The target is a bacterial phosphopantetheine adenylyltransferase.

Target sequence: MKRAVKAIYPGSFDPITNGHIYIAERAASIFDEVRVSVLVNSQKRSTFSVDERCSMAREALSYLPNVTVGHFQGLLVDYLRCEESRVIIRGLRAMSDFEYEFQMALMNRQLAPEIETFFIVTDPQYSYISSSVIRDIFQFGGSVHDVVPPGVFRRLRERFPPQTPQTPQRNPAGEQRKTEGGAP

Starting nanobody, numbered sequentially along the chain: QVQLVESGGGSVQAGGSLRLSCAASGVLSNILIMGWFRQAPGKQREFVAAIYVENDRTYYADSVKGRFTITRDNAKNTMYLQMDSLKPEDTAVYYCNAVKRLGPVQVEQYWGQGTQVTVSS

Predicted starting complex, target first:
């Protein structure tokens, strides 16, 4: 009998980013099943609802045949037991993440000795990306097109539409300026 | 650009076997996953089986586990689906699929034209 190994990749995914997709893809190539699991925290305001976060994750990860998306509330180790999984996947972006993640892994092992945490090191190009940084950059008018999936970008635009249009910086179309064909 | 051409479809009695082939051509570098999907009349296209090119790990839909086997011949750039113990509900158009990595997290999917499999009771 060959045991299928099901891994849980938990997080807020508010929203899912290209860094998260990288980790999920790497995990999917290693484990028999990967369940990307959106944390529902009733005491913390999320930008996107749990349904929106799950929808964005399902769309972004649909090309991976052995990845599913779910959600959970409460202790992670209880969720793993309900899902009949013994493996937690976490991503590491930098050494500053390691101390926090190591402490959480030790605590989870104390609560459920049968559960192991596997760390996947992110691609260096995603080391500076987090959902909160992306939300902040987008709300201040910055571009995040290259660091989130297209479906996430669309939903960011819907959630944070332009509130006040910028004052036009150039002359109306009826006035030709000297810069027409006249660069220095 | 990847071209996928399926072959091996046909009609067979329930309990019989068929072997589908998917020949891949074009720019085949960076193919991550190859697989099979099927679509019965009036139904949505559904996943059947997949294989990760890097390590040959395979995945199957529950409806075909134990009856279907996906394999790959790297030298011929060909993927196969061995279908045993066929049932009438396996009747569908079967599509070959490839997922190609274009960038660190960017993929593109390619599809074949499909091959008909008909299983008579």
């Amino acid at each position: 009998m060959k045991r299928a190994v099901k891994a849980i990749y938990p997080g807020s995914f508010d929203p899912i980013t290209n860094g998260h997709i990288y980790i999920a893809e790497r995990a999917a190539s290693i484990f028999d099943e990967v369940r990307v699991s959106v944390l529902v925290n009733s005491q913390k305001r999320s930008t996107f609802s749990v349904d929106e976060r799950c929808s964005m994750a399902r769309e972004a990860l649909s090309y991976l045949p052995n990845v599913t998306v779910g959600h959970f509330q409460g202790l992670l180790v209880d969720y793993l037991r309900c899902e009949e999984s013994r493996v937690i996947i976490r991503g590491l972006r930098a050494m500053s993440d390691f101390e926090y993640e190591f402490q959480m892994a030790l605590m989870n092992r104390q609560l459920a000795p049968e559960i192991e945490t596997f760390f996947i090191v992110t691609d260096p190009q995603y080391s500076y990306i987090s959902s909160s940084v992306i939300r902040d950059i987008f709300q201040f008018g910055g571009s995040v097109h290259d660091v989130v999936p297209p479906g996430v970008f669309r939903r960011l635009r819907e959630r944070f539409p332009p509130q006040t249009p910028q004052t036009p910086q150039r002359n109306p179309a009826g006035e030709q300026r000297k810069t027409e064909g006249g660069a220095p | 650009q990847v071209q996928l051409v399926e072959s091996g479809g046909g009609s067979v009695q329930a309990g019989g076997s068929l072997r589908l082939s998917c020949a891949a051509s074009g720019v085949l570098s960076n193919i991550l996953i190859m697989g099979w999907f099927r679509q019965a009349p009036g139904k949505q296209r559904e996943f059947v089986a997949a294989i990760y090119v890097e390590n040959d790990r395979t995945y199957y839909a529950d409806s075909v586990k134990g009856r279907f086997t996906i394999t790959r011949d790297n030298a011929k750039n060909t993927m196969y689906l061995q279908m045993d113990s066929l049932k009438p509900e396996d009747t569908a158009v079967y599509y070959c699929n490839a997922v190609k990595r274009l960038g660190p997290v960017q993929v593109e999917q390619y599809w074949g034209q499909g091959t008909q499999v008909t299983v008579s009771s």

All structures here are predicted, and every binding outcome is computed from them rather than measured.

## Variant 1: A50E and Y52A

What happens when the binder's CDR2 takes both A50E and Y52A? Computed binding goes down sharply. In the starting design, the first reference, both residues rest against target P65, and Y52 also touches target A28 and S29 and hydrogen-bonds to N66. The variant cannot be placed reliably on the target. Losing the ring, crowding in a charge, or both could be responsible.

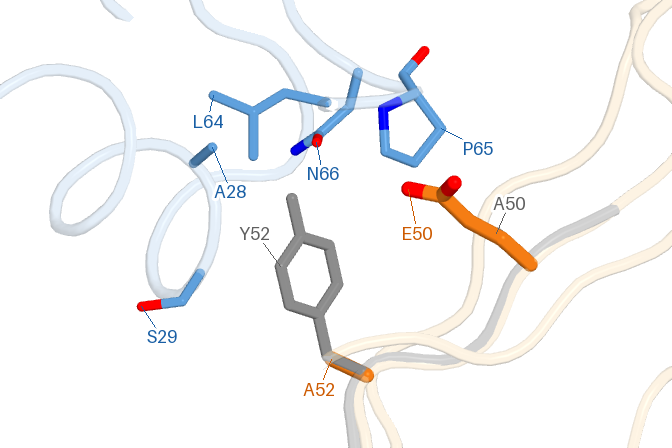
A50E and Y52A overlaid on the reference pose near target A28, S29, P65 and N66, with old side chains gray, new ones orange and target residues blue. Here and below, any dashes link polar atoms that lie close in one sampled model; the text counts only contacts that most of the models share.

## Variant 2: Y52R and V107Y

How does the binder fare with Y52R in CDR2 and V107Y in CDR3? The predicted effect is negative. R52 forms a salt bridge with target E25 and still meets S29, but drops the tyrosine's other contacts, while binder N55 and Y59 each lose a hydrogen bond to the target backbone. Y107 touches target Y63 as valine does, so suspicion falls on position 52, though neither mutation is isolated.

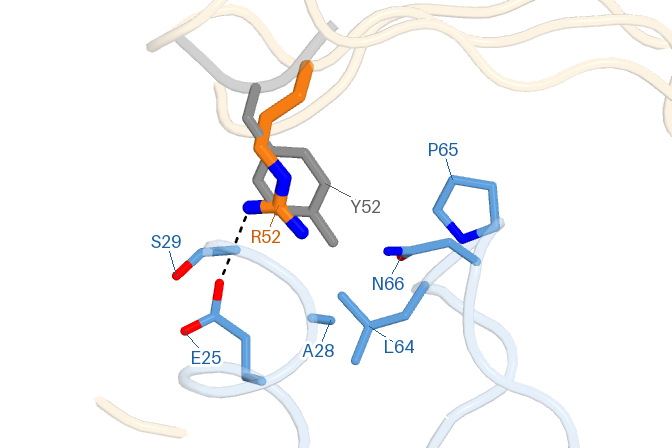
Y52R beside target E25, A28, S29, P65 and N66.

## Variant 3: I33S

Does I33S, in CDR1, make a difference? The variant is a poorer predicted binder. I33 only grazes target Y63, L64 and P65, yet with serine the model finds no dependable pose. Such light contacts do not explain the result; the isoleucine may help support the binder's own loops.

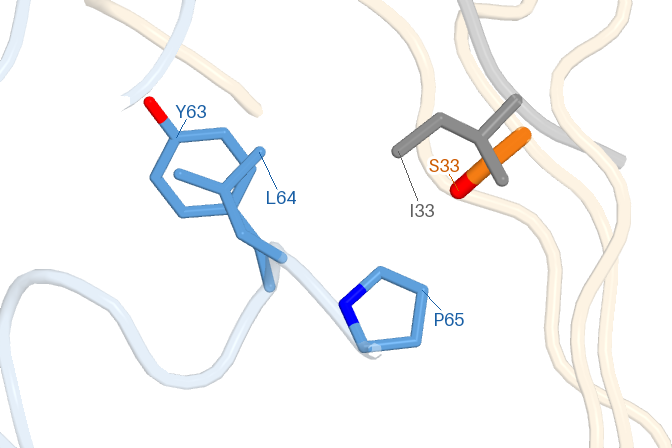
I33S near target Y63, L64 and P65.

## Variant 4: P104I and V105P

What follows from P104I and V105P, which move a CDR3 proline along by one place? The pair is computed to be favorable. P104 lies against target Q125 and Y126, whereas I104 reaches target N18, I21, Y22 and Y126. Position 105 keeps target N18 and trades Y126 for P149. Isoleucine plausibly covers this largely hydrophobic patch better, but the credit belongs to the pair. Both mutations enter the reference.

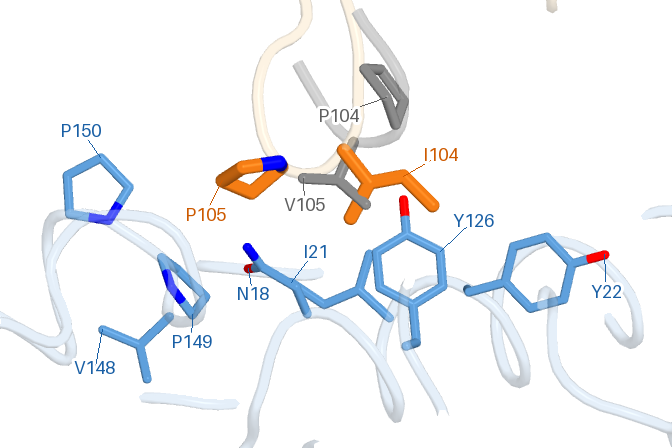
P104I and V105P, with the old binder overlaid on the new pose, among target N18, I21, Y22, Y126 and P149.

## Variant 5: Y52N

What does Y52N do to the updated reference? By the model, this variant is far less likely to bind. Y52 lies on A28 and S29 of a target helix while hydrogen-bonding to target N66; N52 merely brushes S29. Asparagine can form hydrogen bonds too, but it seems too short to span the helix and the neighboring loop.

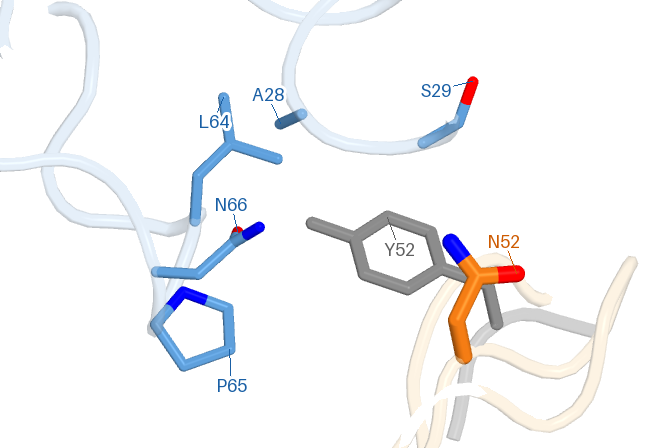
Y52N beside target A28, S29 and N66.

## Variant 6: L32R and N55R

How does the binder respond to two arginines, L32R in CDR1 and N55R in CDR2? Computed binding goes down. L32 sits against target E25 and Y63, while R32 hardly reaches E25 despite their opposite charges. N55 hydrogen-bonds to the backbone of target S29. R55 also bonds to S29 and adds contact with target I30, but approaches the positive target R26. Lost packing and charge repulsion may both contribute.

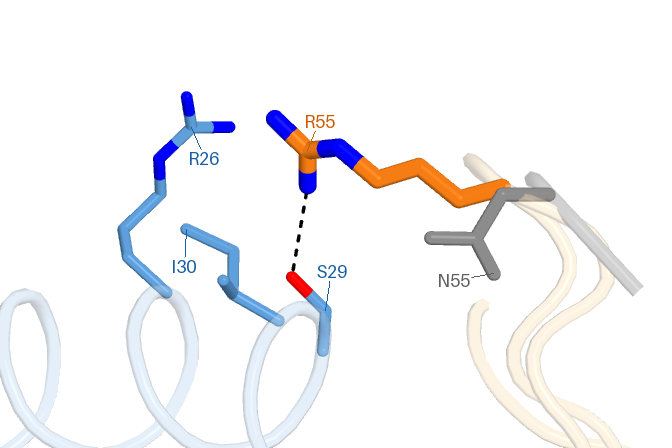
N55R near target R26, S29 and I30.

## Variant 7: Y52L

What if Y52L puts an aliphatic side chain in place of the ring? The predicted effect is strongly negative. Leucine retains contact with target S29 but loses A28 and cannot make the hydrogen bond to N66. Binder L32 also comes away from target E25 and Y63. Taken with Y52N, this suggests that the site needs tyrosine's combination of reach, flat surface and polar tip.

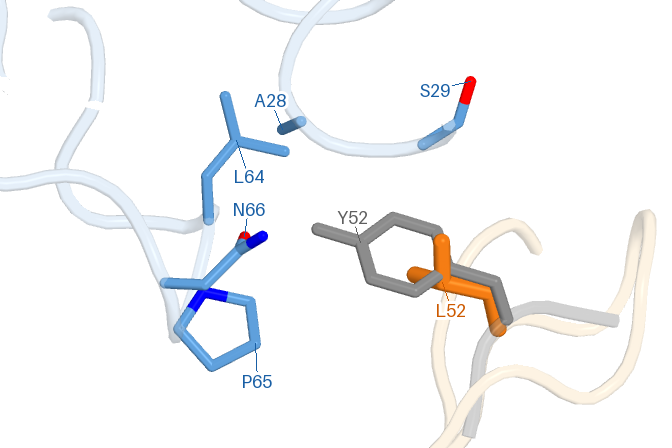
Y52L beside target A28, S29 and N66.

## Variant 8: L32W and R57Y

What comes of adding two aromatic residues, L32W in CDR1 and R57Y in CDR2? The result is a much poorer predicted binder. In the reference, L32 contacts target E25 and Y63, and R57 makes a salt bridge with target D32 and a hydrogen bond to the I30 backbone. The variant has no trustworthy pose to compare. Tryptophan may be too bulky, but the two effects cannot be separated.

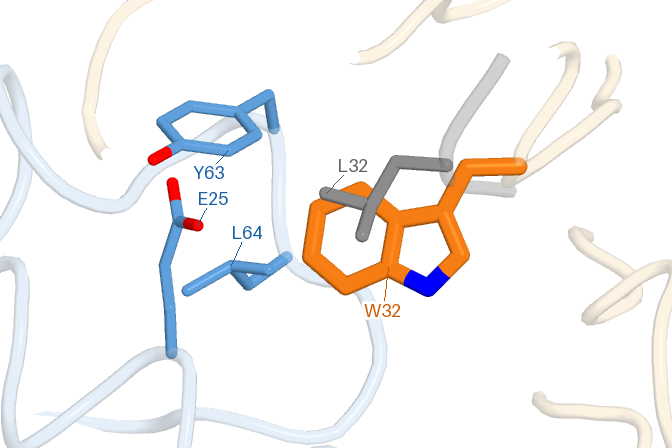
L32W near target E25, Y63 and L64.

## Variant 9: I104N

How does I104N, a polar replacement of similar size, affect the design? It is computed to be unfavorable. N104 stays against target Y126 and gains a backbone hydrogen bond to it, but gives up target N18, I21 and Y22. Other contacts shift too, with binder L32 leaving target E25 and Y63. The patch around target I21 and Y22 appears to prefer a nonpolar partner.

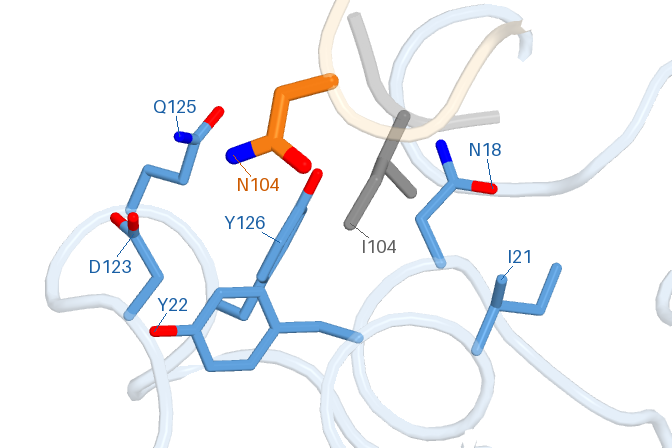
I104N among target N18, I21, Y22 and Y126.

## Variant 10: P105S

What is the effect of P105S at the next CDR3 position? The variant is less likely to bind, by the model. Serine keeps proline's contacts with target N18 and P149 and even hydrogen-bonds to N18, but binder I104 loses target I21. Proline restricts the backbone and may hold its neighbor in place, a service that an extra hydrogen bond need not replace.

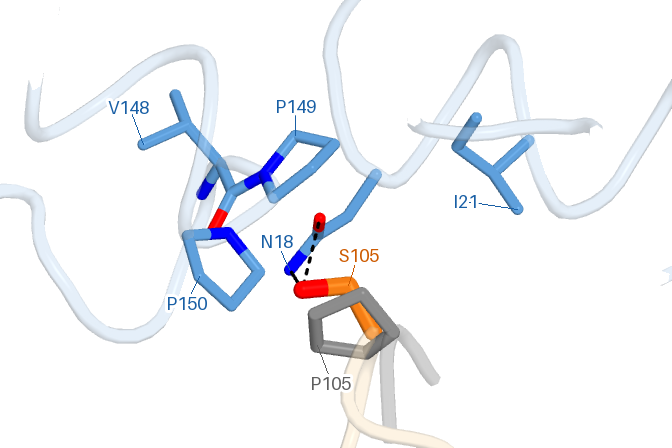
P105S near target N18, I21 and P149.

## Variant 11: L32K

What happens when L32K alone places a positive charge near target E25? Computed binding falls. Leucine rests on target E25 and Y63, whereas lysine keeps no consistent contact with the target. As with R32, a nearby opposite charge yields no salt bridge, which suggests that this position contributes through nonpolar packing.

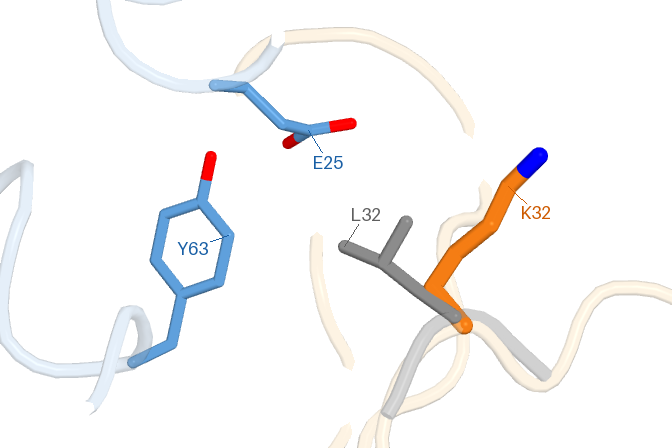
L32K beside target E25 and Y63.

## Variant 12: Y52L and R57I

How does Y52L behave when joined by R57I? The combination is computed to be highly unfavorable. It removes the groups that bond to target N66 and D32, and the model cannot settle on a binding pose. Since Y52L alone already carries a large predicted penalty, this says little about position 57.

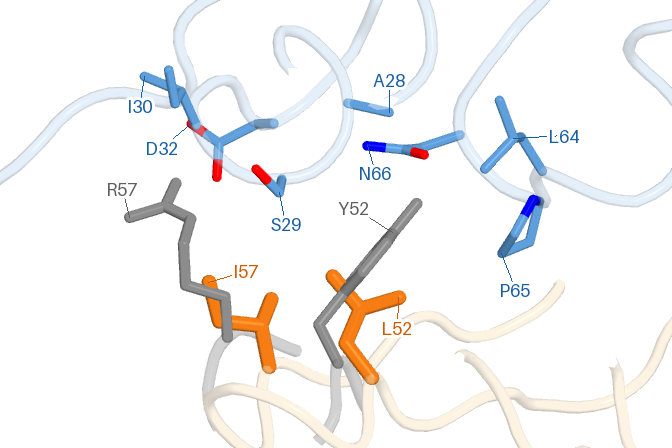
Y52L and R57I near target A28, S29, I30, D32 and N66.

## Variant 13: Y59T

What does Y59T, which shrinks another CDR2 tyrosine, do? Computed binding goes up. Y59 lies against target D32 and N66; T59 meets target P65 and N66, and binder R57 gains contact with target I30. The smaller side chain may let this stretch of CDR2 settle closer to the target loops. Y59T joins the reference.

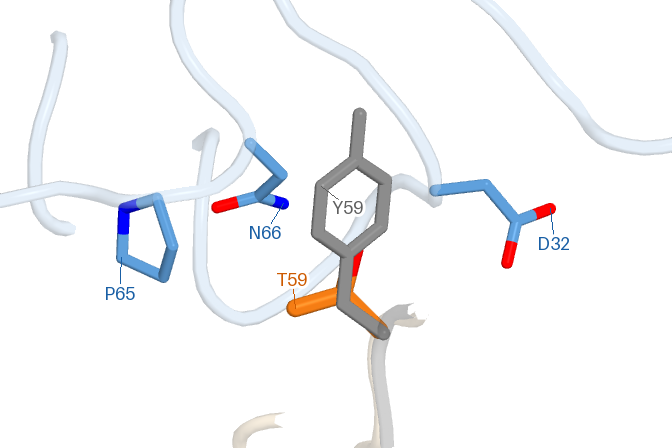
Y59T beside target D32, P65 and N66.

## Variant 14: R57H

With T59 in place, how does R57H fare? The predicted effect is positive. Histidine gives up the salt bridge with target D32 and the hydrogen bond to the I30 backbone. It still lies against target I30 and F31, keeps the bond to the F31 backbone and adds contact with S29.

Binder T59 leaves target P65 and hydrogen-bonds to the backbone of target D32, while binder D62 comes near the similarly charged target E33. A compact ring fitting this edge of the target seems to outweigh the electrostatic costs. R57H is carried forward.

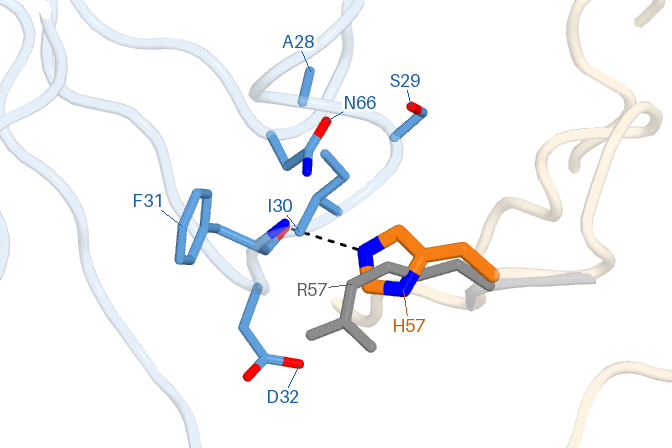
R57H among target S29, I30, F31 and D32.

## Variant 15: R101S

What happens when R101S removes a charge from CDR3? Computed binding is essentially unchanged. R101 lies along target E25 and forms a salt bridge with it, while serine makes no lasting target contact. The bridge apparently adds little, perhaps because water solvates the separated charges about as well. The reference keeps R101.

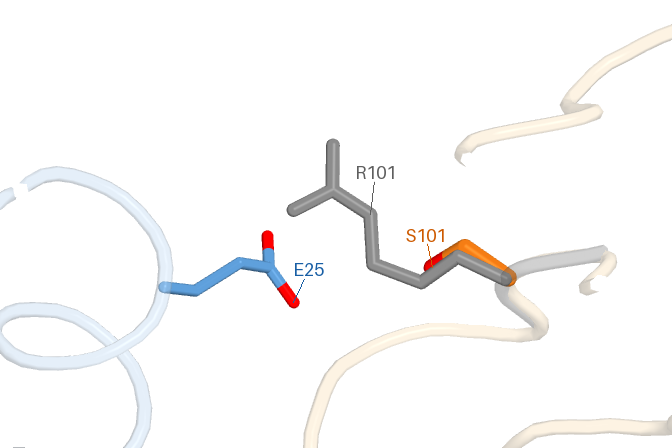
R101S beside target E25.

## Variant 16: R101K

And what of R101K, which keeps the charge on a different side chain? The predicted effect is about neutral. Lysine reproduces both the packing and the salt bridge with target E25, and binder I33 picks up contact with target L64. With arginine, lysine and serine performing alike, this position looks tolerant. The reference stays as it is.

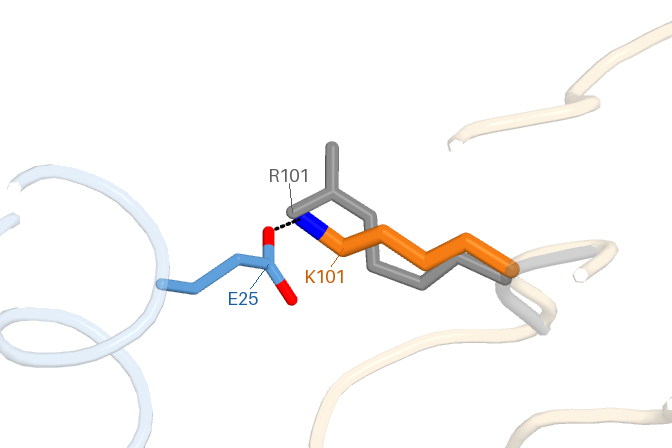
R101K beside target E25.

## What the predictions favor

The best design overall is variant 14, which carries R57H, Y59T, P104I and V105P. It is a far better predicted binder than the starting nanobody, and its interface is modelled with confidence.

Final sequence: QVQLVESGGGSVQAGGSLRLSCAASGVLSNILIMGWFRQAPGKQREFVAAIYVENDHTTYADSVKGRFTITRDNAKNTMYLQMDSLKPEDTAVYYCNAVKRLGIPQVEQYWGQGTQVTVSS

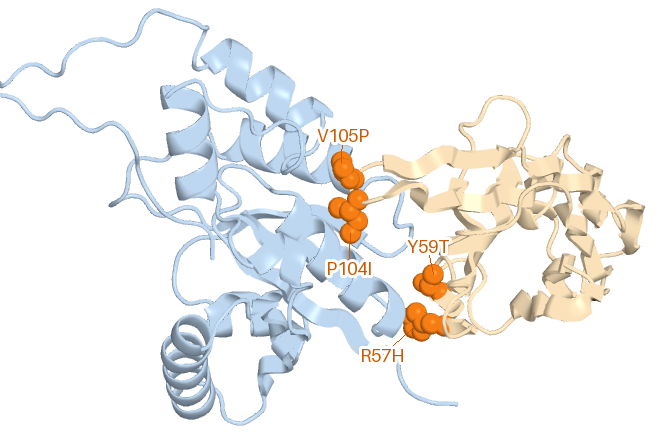
The whole final complex, with the target pale blue, the binder pale orange and the side chains that differ from the start shown as orange spheres.

In CDR2, the predictions most clearly favor tyrosine at binder position 52, where it covers target A28, S29 and L64 and hydrogen-bonds to N66. Nearby they favor compact polar side chains, with N55, H57 and T59 bonding to the backbone of target S29, F31 and D32, respectively.

In CDR3, they favor a hydrophobic isoleucine at 104 against target N18, I21, Y22 and Y126, followed by a rigid proline at 105 against target N18 and P149. In CDR1, they favor leucine at 32 on target E25 and Y63, and keeping isoleucine at 33 despite its light contact.

The changes to avoid, by the model, are replacing binder Y52, putting a positive charge at 32, and making 33, 104 or 105 polar. Glutamate at 50, tryptophan at 32 and arginine at 55 are suspect, though each appears only alongside another mutation. Salt bridges from 57 and 101 look dispensable, so the predictions favor close packing and well-placed hydrogen bonds over charge pairing on this target.